The target is an Hcp1 family type VI secretion system effector from Betaproteobacteria, possibly a single domain of it: MARSDMFLKLTGQRTGAIVGESNDKIFANQIDIADWSWGMTAPSTTSGQRSGRVALQELKLVKAVDKASTALMSVMNTNDVLSSVELTVRKSGGAGQSLVYFVLKLTGARVNSYDVSSTVGEDGSPVLMEHIGMSFKSITIDYTPQSATGGAVGTSSFTGTAGPEA

The starting design is a 79-residue minibinder: DYEERSYAQDLLIDVSFALIKAFNLSVKDKDKAGLSEKVEEQMQQFAEVLAKFKDGEISISELSAALEEILEKLKALLQ

Structure prediction before any mutation:
């Protein structure tokens, strides 16, 4: 199995830890993440003026089916809260240090979409992949610049809060 | 167990960020005496501790203790 560099740690408010199948020695039993995306948009007029509040998009995750999958289905089905969602991105390399340089955290998260489907794996066999969308009350992103020439020293951080729930 | 592993993982994240910050500082502020050597020492210690844990030579609690020590030294360098 290819070495993963992106890991997800989930804590359900009612259920506690939701563990996956990662074989990483450090991040064992977290959830291996194949792909993810997040974004935000600022509505504006044709003149470029801000016309409304920034919209924070849901976190979209792509992962293989693992033992966390049925727990995530259950959380969505009962509309439970994930008290903590933590996505960790590690710089993987042969000779260098394997350091975490990017962390995305959600609080008050809920699973709003779940899709599972088959795709073709590297050997031509079916692989079950799932796509998960999460809403949240808050998102925090921490990034540590990496520079051989001594760039910015501090951690870059962003915190966003979703609007009041209806 | 889960809580011990979670604590060690949080420490590893904190150490990773602190190491990168300390390295960047050591390159940018060459007038700070001995900083580059001290940062290199902590990078080496971090790599050794992780290797020992991956090889099963130390426990999760021993990993946490070592990471705590590295983090404290890095925080001192960053002051």

The site is a patch of target strands, including Leu99 and Val100, flanked by one loop carrying Ile26 and Phe27 and another running from Pro145 to Thr155. Binder helix 1 lies across all three regions, while helix 2 adds contacts at target Lys25, Ile26 and Leu99. Every structure and binding effect here is computed, not measured. Each variant is built on and compared with the best design so far, called the reference.

The first replacement is p.Phe53Tyr in helix 2, where the phenylalanine rests against target Ile26. It is predicted to strengthen binding and is kept. The tyrosine touches the same residue and shows no new hydrogen bond, so the contacts do not explain the gain.

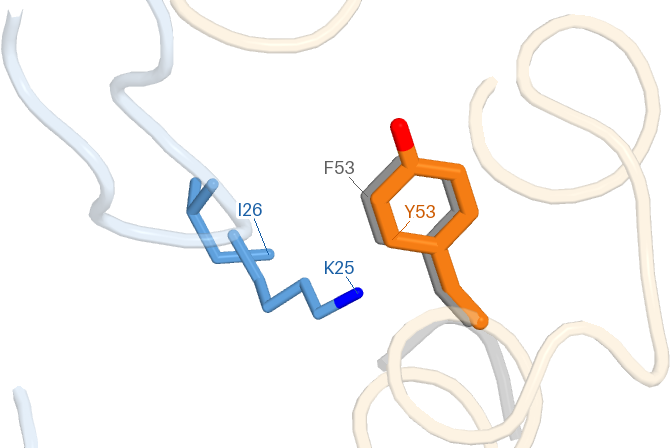
Replacement p.Phe53Tyr near target Lys25 and Ile26, with the old side chain gray, the new one orange and target residues blue. The close-ups each come from a single predicted structure, whose polar contacts are dashed; the text follows the consensus of the predictions, so the two can differ.

In helix 1, p.Phe23Gln replaces a ring that only grazes target Ser147. The modelled interface improves, and this variant becomes the reference. Glutamine makes similarly marginal contact, with target Gln146. The benefit may come from putting a polar side chain at the rim, where a hydrophobic ring has little target surface to cover.

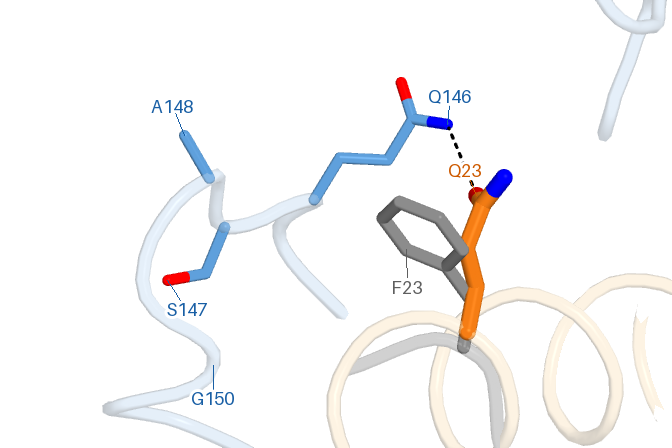
Replacement p.Phe23Gln beside target Gln146, Ser147 and Ala148.

The replacements p.Phe46Arg and p.Ala47Val come together in helix 2, where the phenylalanine lies on target Leu99 and the alanine skims target Gln97. The result is a large predicted loss, and the reference stands. Arginine still meets Leu99 and hydrogen-bonds to the target's Ser98 backbone, while valine hardly reaches Gln97. A charge beside a hydrophobic patch could be costly, as could a β-branched residue in a helix, but their effects cannot be separated.

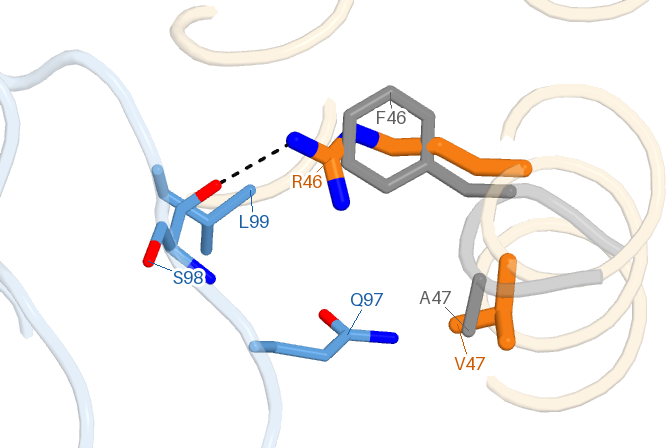
Replacements p.Phe46Arg and p.Ala47Val with target Gln97, Ser98 and Leu99.

Early in helix 1, p.Arg5Gln alters a side chain that leans on target Ala28. Predicted binding is about the same, so arginine stays. Glutamine keeps that contact and adds a hydrogen bond to target Asn29, which may do little more than replace a bond to water.

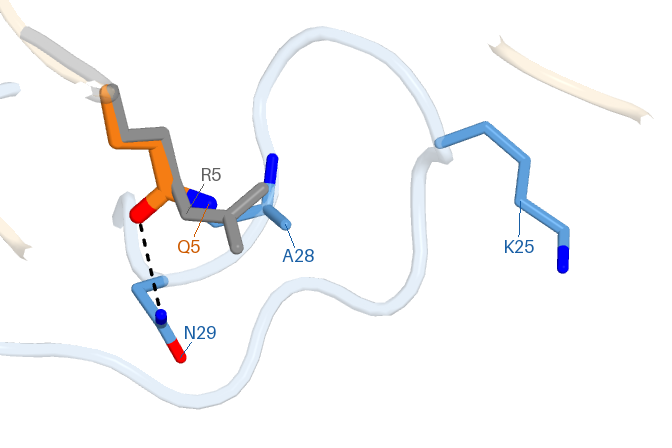
Replacement p.Arg5Gln near target Ala28 and Asn29.

Toward the other end of that helix, p.Val27Ile enlarges a residue touching target Gly150. The modelled interface is no better or worse, and valine is retained. Isoleucine also reaches target Ala148 and Thr149, suggesting that extra coverage of this loop is worth little.

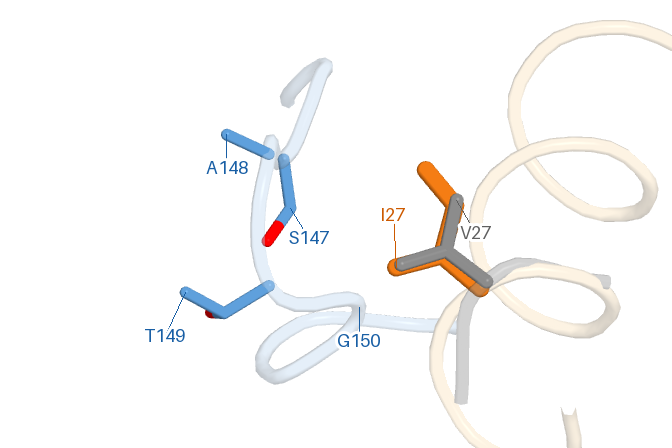
Replacement p.Val27Ile against target Ala148, Thr149 and Gly150.

With p.Lys21Tyr, a ring replaces a helix 1 lysine that contacts target Gly154. Predicted binding holds level, and the reference is unchanged. Tyrosine spreads over target Ala152 to Gly154, and binder Asn24 gains backbone hydrogen bonds to that loop, while binder Phe17 trades target Phe102 for Thr144. More contacts need not mean a better design.

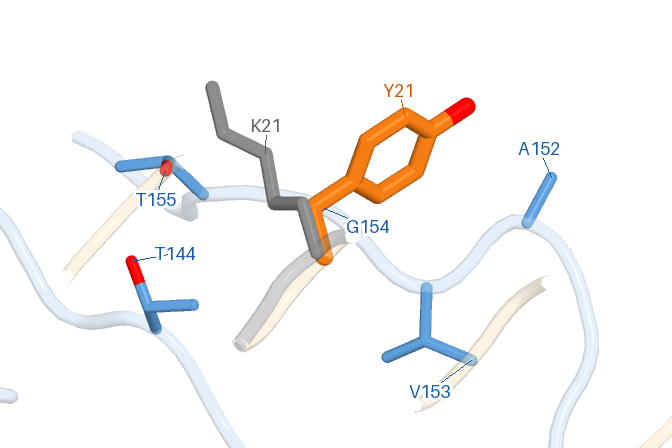
Replacement p.Lys21Tyr alongside target Ala152, Val153 and Gly154.

The next variant combines p.Leu12Tyr and p.Ile20Leu in helix 1. The old leucine touches target Ile26 and Phe27, and the isoleucine sits among target Leu99, Tyr101, Thr144 and Gln146. Predicted binding is stronger, and both replacements are carried forward.

Binder Tyr12 keeps the loop contacts, extends to target Arg90 and Val100, and hydrogen-bonds to the target's Ser98 backbone. Binder Leu20 has the same partners as its predecessor, and binder Lys28 gains contact with target Val153. A ring bridging loop and strands is a plausible cause, although this variant alone cannot assign the credit.

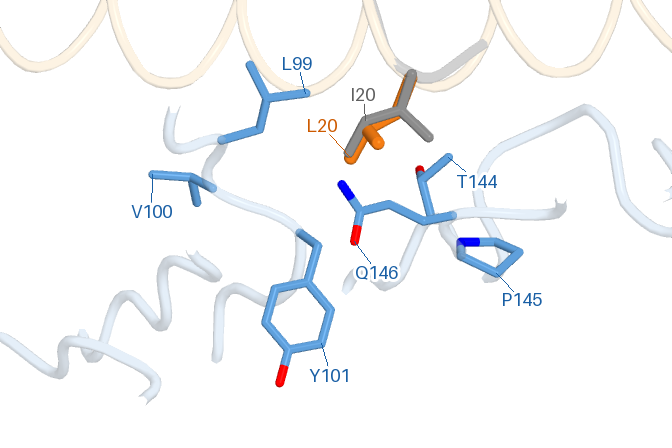
Replacement p.Ile20Leu among target Leu99, Tyr101, Thr144 and Gln146.

In helix 2, p.Leu50Gln and p.Tyr53Ile change two residues that both lie against target Ile26. There is no clear predicted gain or loss, and neither is adopted. Glutamine bonds to the target's Ser98 backbone, while isoleucine only brushes target Lys25 and Ile26, and binder Lys28, Met43 and Lys54 lose contacts. The new bond may offset the reduced packing.

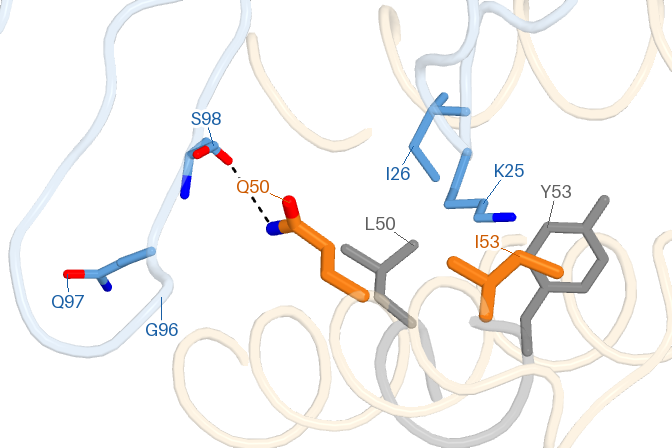
Replacements p.Leu50Gln and p.Tyr53Ile near target Lys25, Ile26 and Ser98.

The pair p.Arg5Ala and p.Lys28Gln removes positive charges that touch target Ala28 and Val153, respectively. Predicted binding is essentially unchanged, so the reference remains. Alanine has no stable partner and glutamine scarcely meets Val153, which suggests that these outlying contacts of helix 1 contribute little.

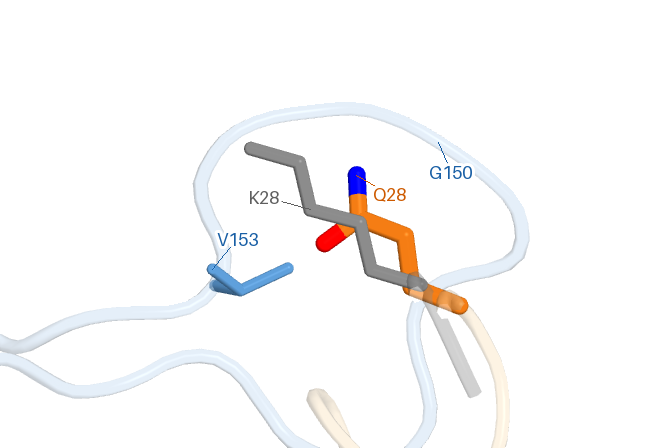
Replacement p.Lys28Gln near target Gly150 and Val153.

At the middle of helix 1, p.Phe17Met replaces a ring that contacts target Val100 through Val103, Asp142, Thr144 and Thr155. The modelled interface fares about equally, and phenylalanine stays. Methionine retains only Val100 and Asp142. The contacts do not readily explain this tolerance, though a flexible hydrophobic chain may cover the part that matters.

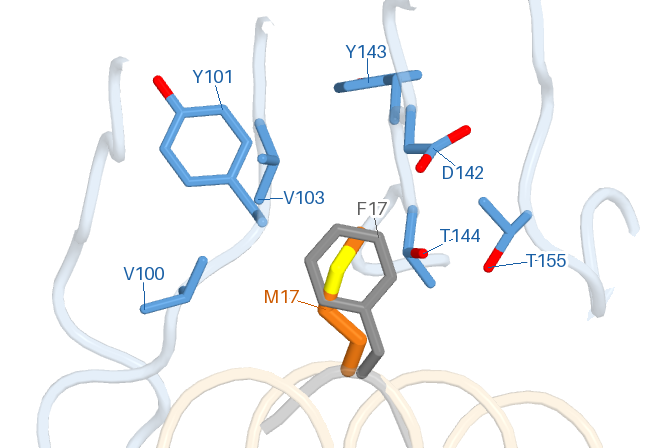
Replacement p.Phe17Met over target Val100, Val103, Asp142 and Thr144.

Next come p.Tyr12Trp and p.Leu20His. The tyrosine spans from the target's Ile26 loop to its strands, and the leucine nestles among target Leu99, Tyr101, Thr144 and Gln146. Together they are predicted to impair binding severely, and both are discarded. No reliable bound arrangement emerges, so new contacts cannot be described. Tryptophan may be too bulky, or histidine too polar for its surroundings, or both.

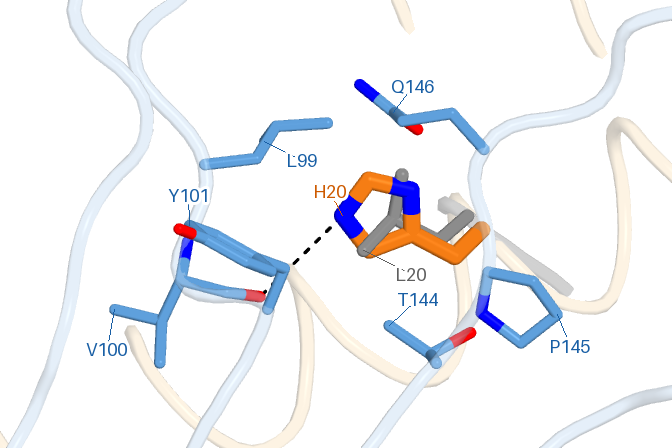
Replacement p.Leu20His with target Leu99, Tyr101, Thr144 and Gln146.

Another variant joins p.Tyr2Arg, at a ring resting on target Ala17 and Val19, with p.Phe46Tyr, at a ring resting on target Gln97 and Leu99. Predicted binding is comparable, and neither is kept. Arginine makes only glancing contact, whereas the new tyrosine preserves the packing and bonds to the target's Ser98 backbone. Binder Asn24 gains contact with target Ser147, but the salt bridge from binder Asp10 to target Lys9 disappears. These changes may cancel out.

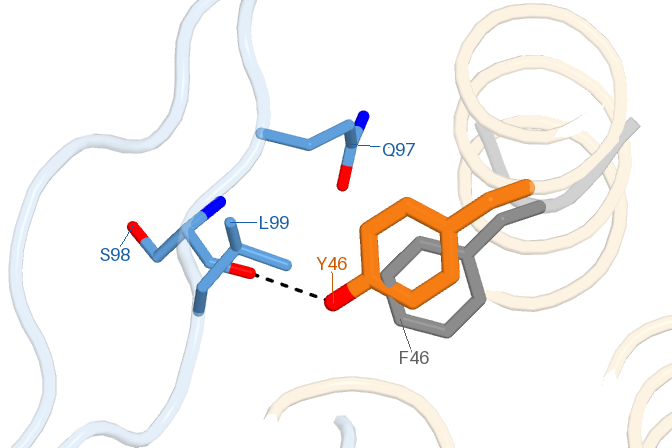
Replacement p.Phe46Tyr beside target Gln97, Ser98 and Leu99.

The replacement p.Gln9Thr shortens a helix 1 residue that lies against target Phe27 and hydrogen-bonds to target Gln30 and the Ile26 backbone. Its predicted effect is neutral, and glutamine remains. Threonine loses Gln30 but keeps the backbone bond and the Phe27 contact, which may be sufficient. The salt bridge to target Lys9 is again lost.

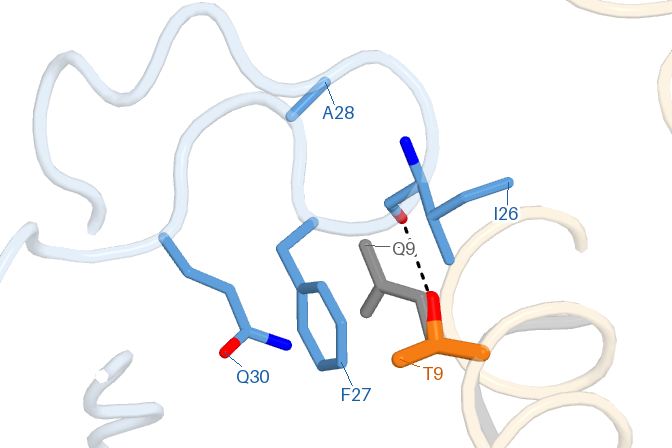
Replacement p.Gln9Thr near target Ile26, Phe27 and Gln30.

One helical turn earlier, p.Ser6Gln lengthens a hydrogen-bond partner of target Lys9. Predicted binding hardly moves, and serine is retained. Glutamine keeps the bond and also lies along the lysine, so either polar side chain seems adequate.

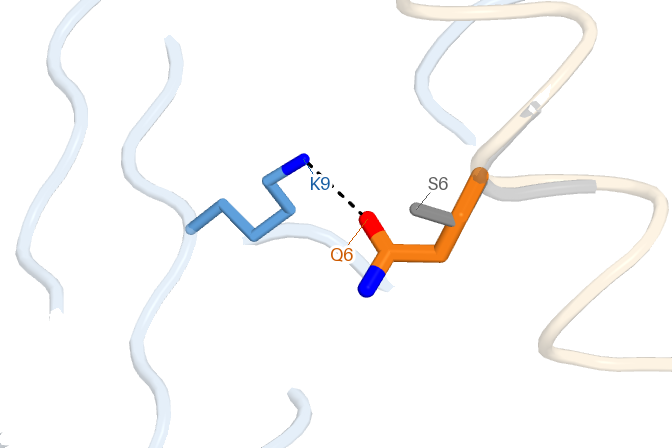
Replacement p.Ser6Gln facing target Lys9.

Made alone, p.Tyr12Ile removes the side chain that contacts target Ile26, Phe27, Arg90 and Val100 and bonds to the Ser98 backbone. It is predicted to weaken binding, so tyrosine stays. Isoleucine reaches only Ile26, and a new hydrogen bond from binder Gln23 to target Gln146 does not compensate. A short, branched side chain apparently cannot link the loop to the strands.

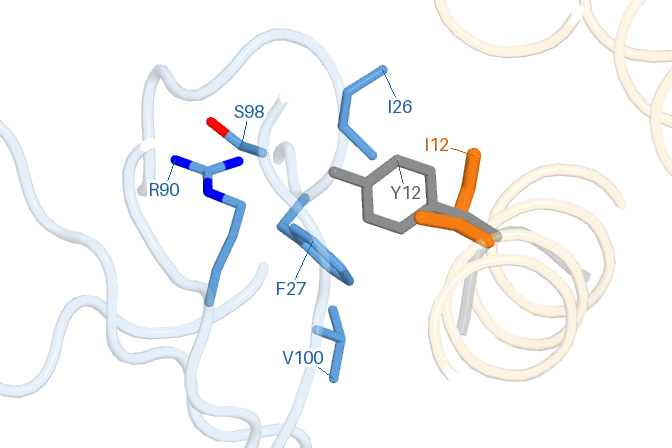
Replacement p.Tyr12Ile among target Ile26, Phe27, Arg90, Ser98 and Val100.

The pair p.Val27Asn and p.Leu50Tyr changes a valine on target Thr149 and Gly150 and a leucine on target Ile26. The modelled interface neither improves nor deteriorates appreciably, and the reference holds. Asparagine bonds to the backbone of target Ser147 and Ala148, tyrosine stays on Ile26, and the salt bridge to target Lys9 drops out. New polar contacts at the rim again seem to bring little.

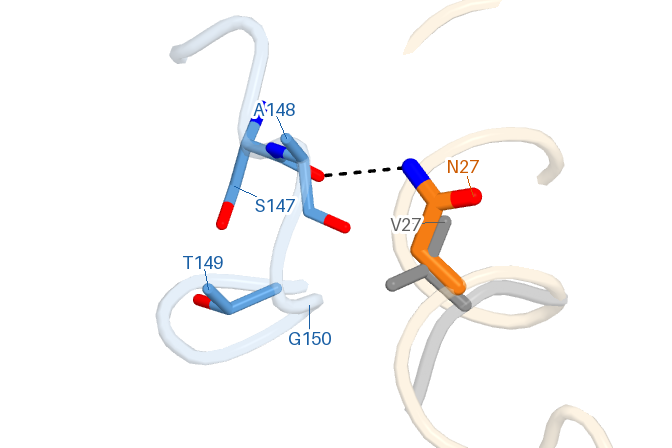
Replacement p.Val27Asn along target Ser147 to Gly150.

With p.Tyr12Phe and p.Lys54Gln, the binder gives up the hydroxyl of the tyrosine bonded to target Ser98, along with a lysine touching target Lys25 and Ile26. Predicted binding is similar, and neither is carried forward. Phenylalanine keeps target Ile26, Phe27 and Val100 but loses Arg90 and the Ser98 bond, while glutamine keeps only Lys25. Set beside the isoleucine result, this suggests that the ring matters more than its hydroxyl.

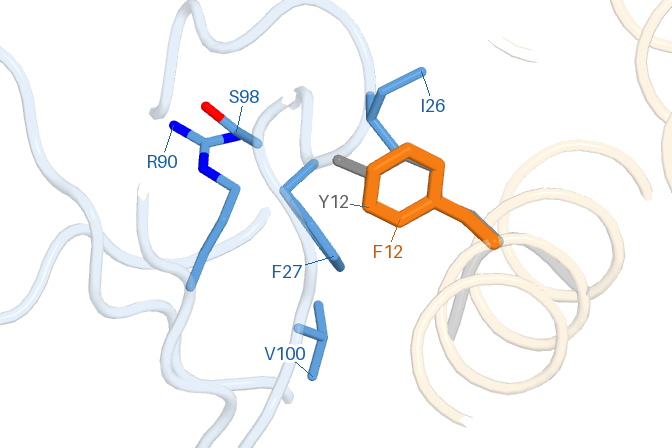
Replacement p.Tyr12Phe among target Ile26, Phe27, Arg90, Ser98 and Val100.

The best design overall carries p.Leu12Tyr, p.Ile20Leu, p.Phe23Gln and p.Phe53Tyr. Its predicted binding is far stronger than that of the start, and its interface is modelled with confidence: DYEERSYAQDLYIDVSFALLKAQNLSVKDKDKAGLSEKVEEQMQQFAEVLAKYKDGEISISELSAALEEILEKLKALLQ

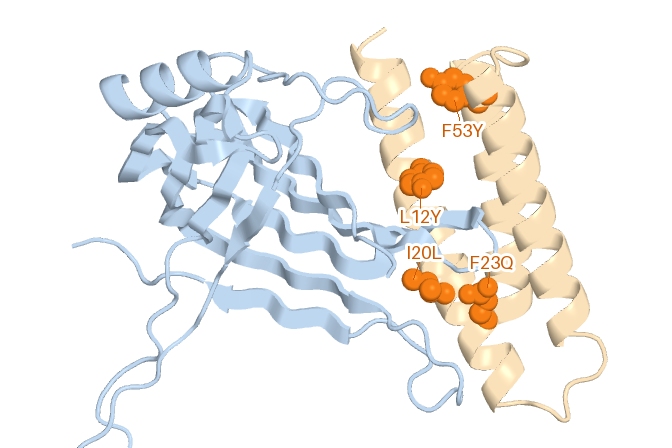
The whole complex, with the target pale blue, the binder pale orange and side chains that differ from the start as orange spheres.

For this target, the predictions favor a helix that lays hydrophobic side chains at binder positions 12, 13, 17 and 20 across the strands around target Leu99 and Val100. The clearest preference is at position 12, for a tyrosine or phenylalanine ring joining target Ile26 and Phe27 to Val100. Position 17 accepts phenylalanine or methionine, and position 20 suits an aliphatic residue such as leucine. Binder Gln9, Ser16 and Asn24 supply hydrogen bonds to the target backbone, although Ser16 and Asn24, like Ile13, are untested.

On helix 2, the predictions favor an aromatic residue at position 46 over target Leu99, and tyrosine over phenylalanine at position 53. At the rim, binder position 23 does better with glutamine than phenylalanine, while positions 5, 6, 21, 27 and 28 tolerate change without evident benefit. The choices predicted to be worth avoiding are isoleucine at 12, tryptophan at 12 together with histidine at 20, and arginine at 46 together with valine at 47.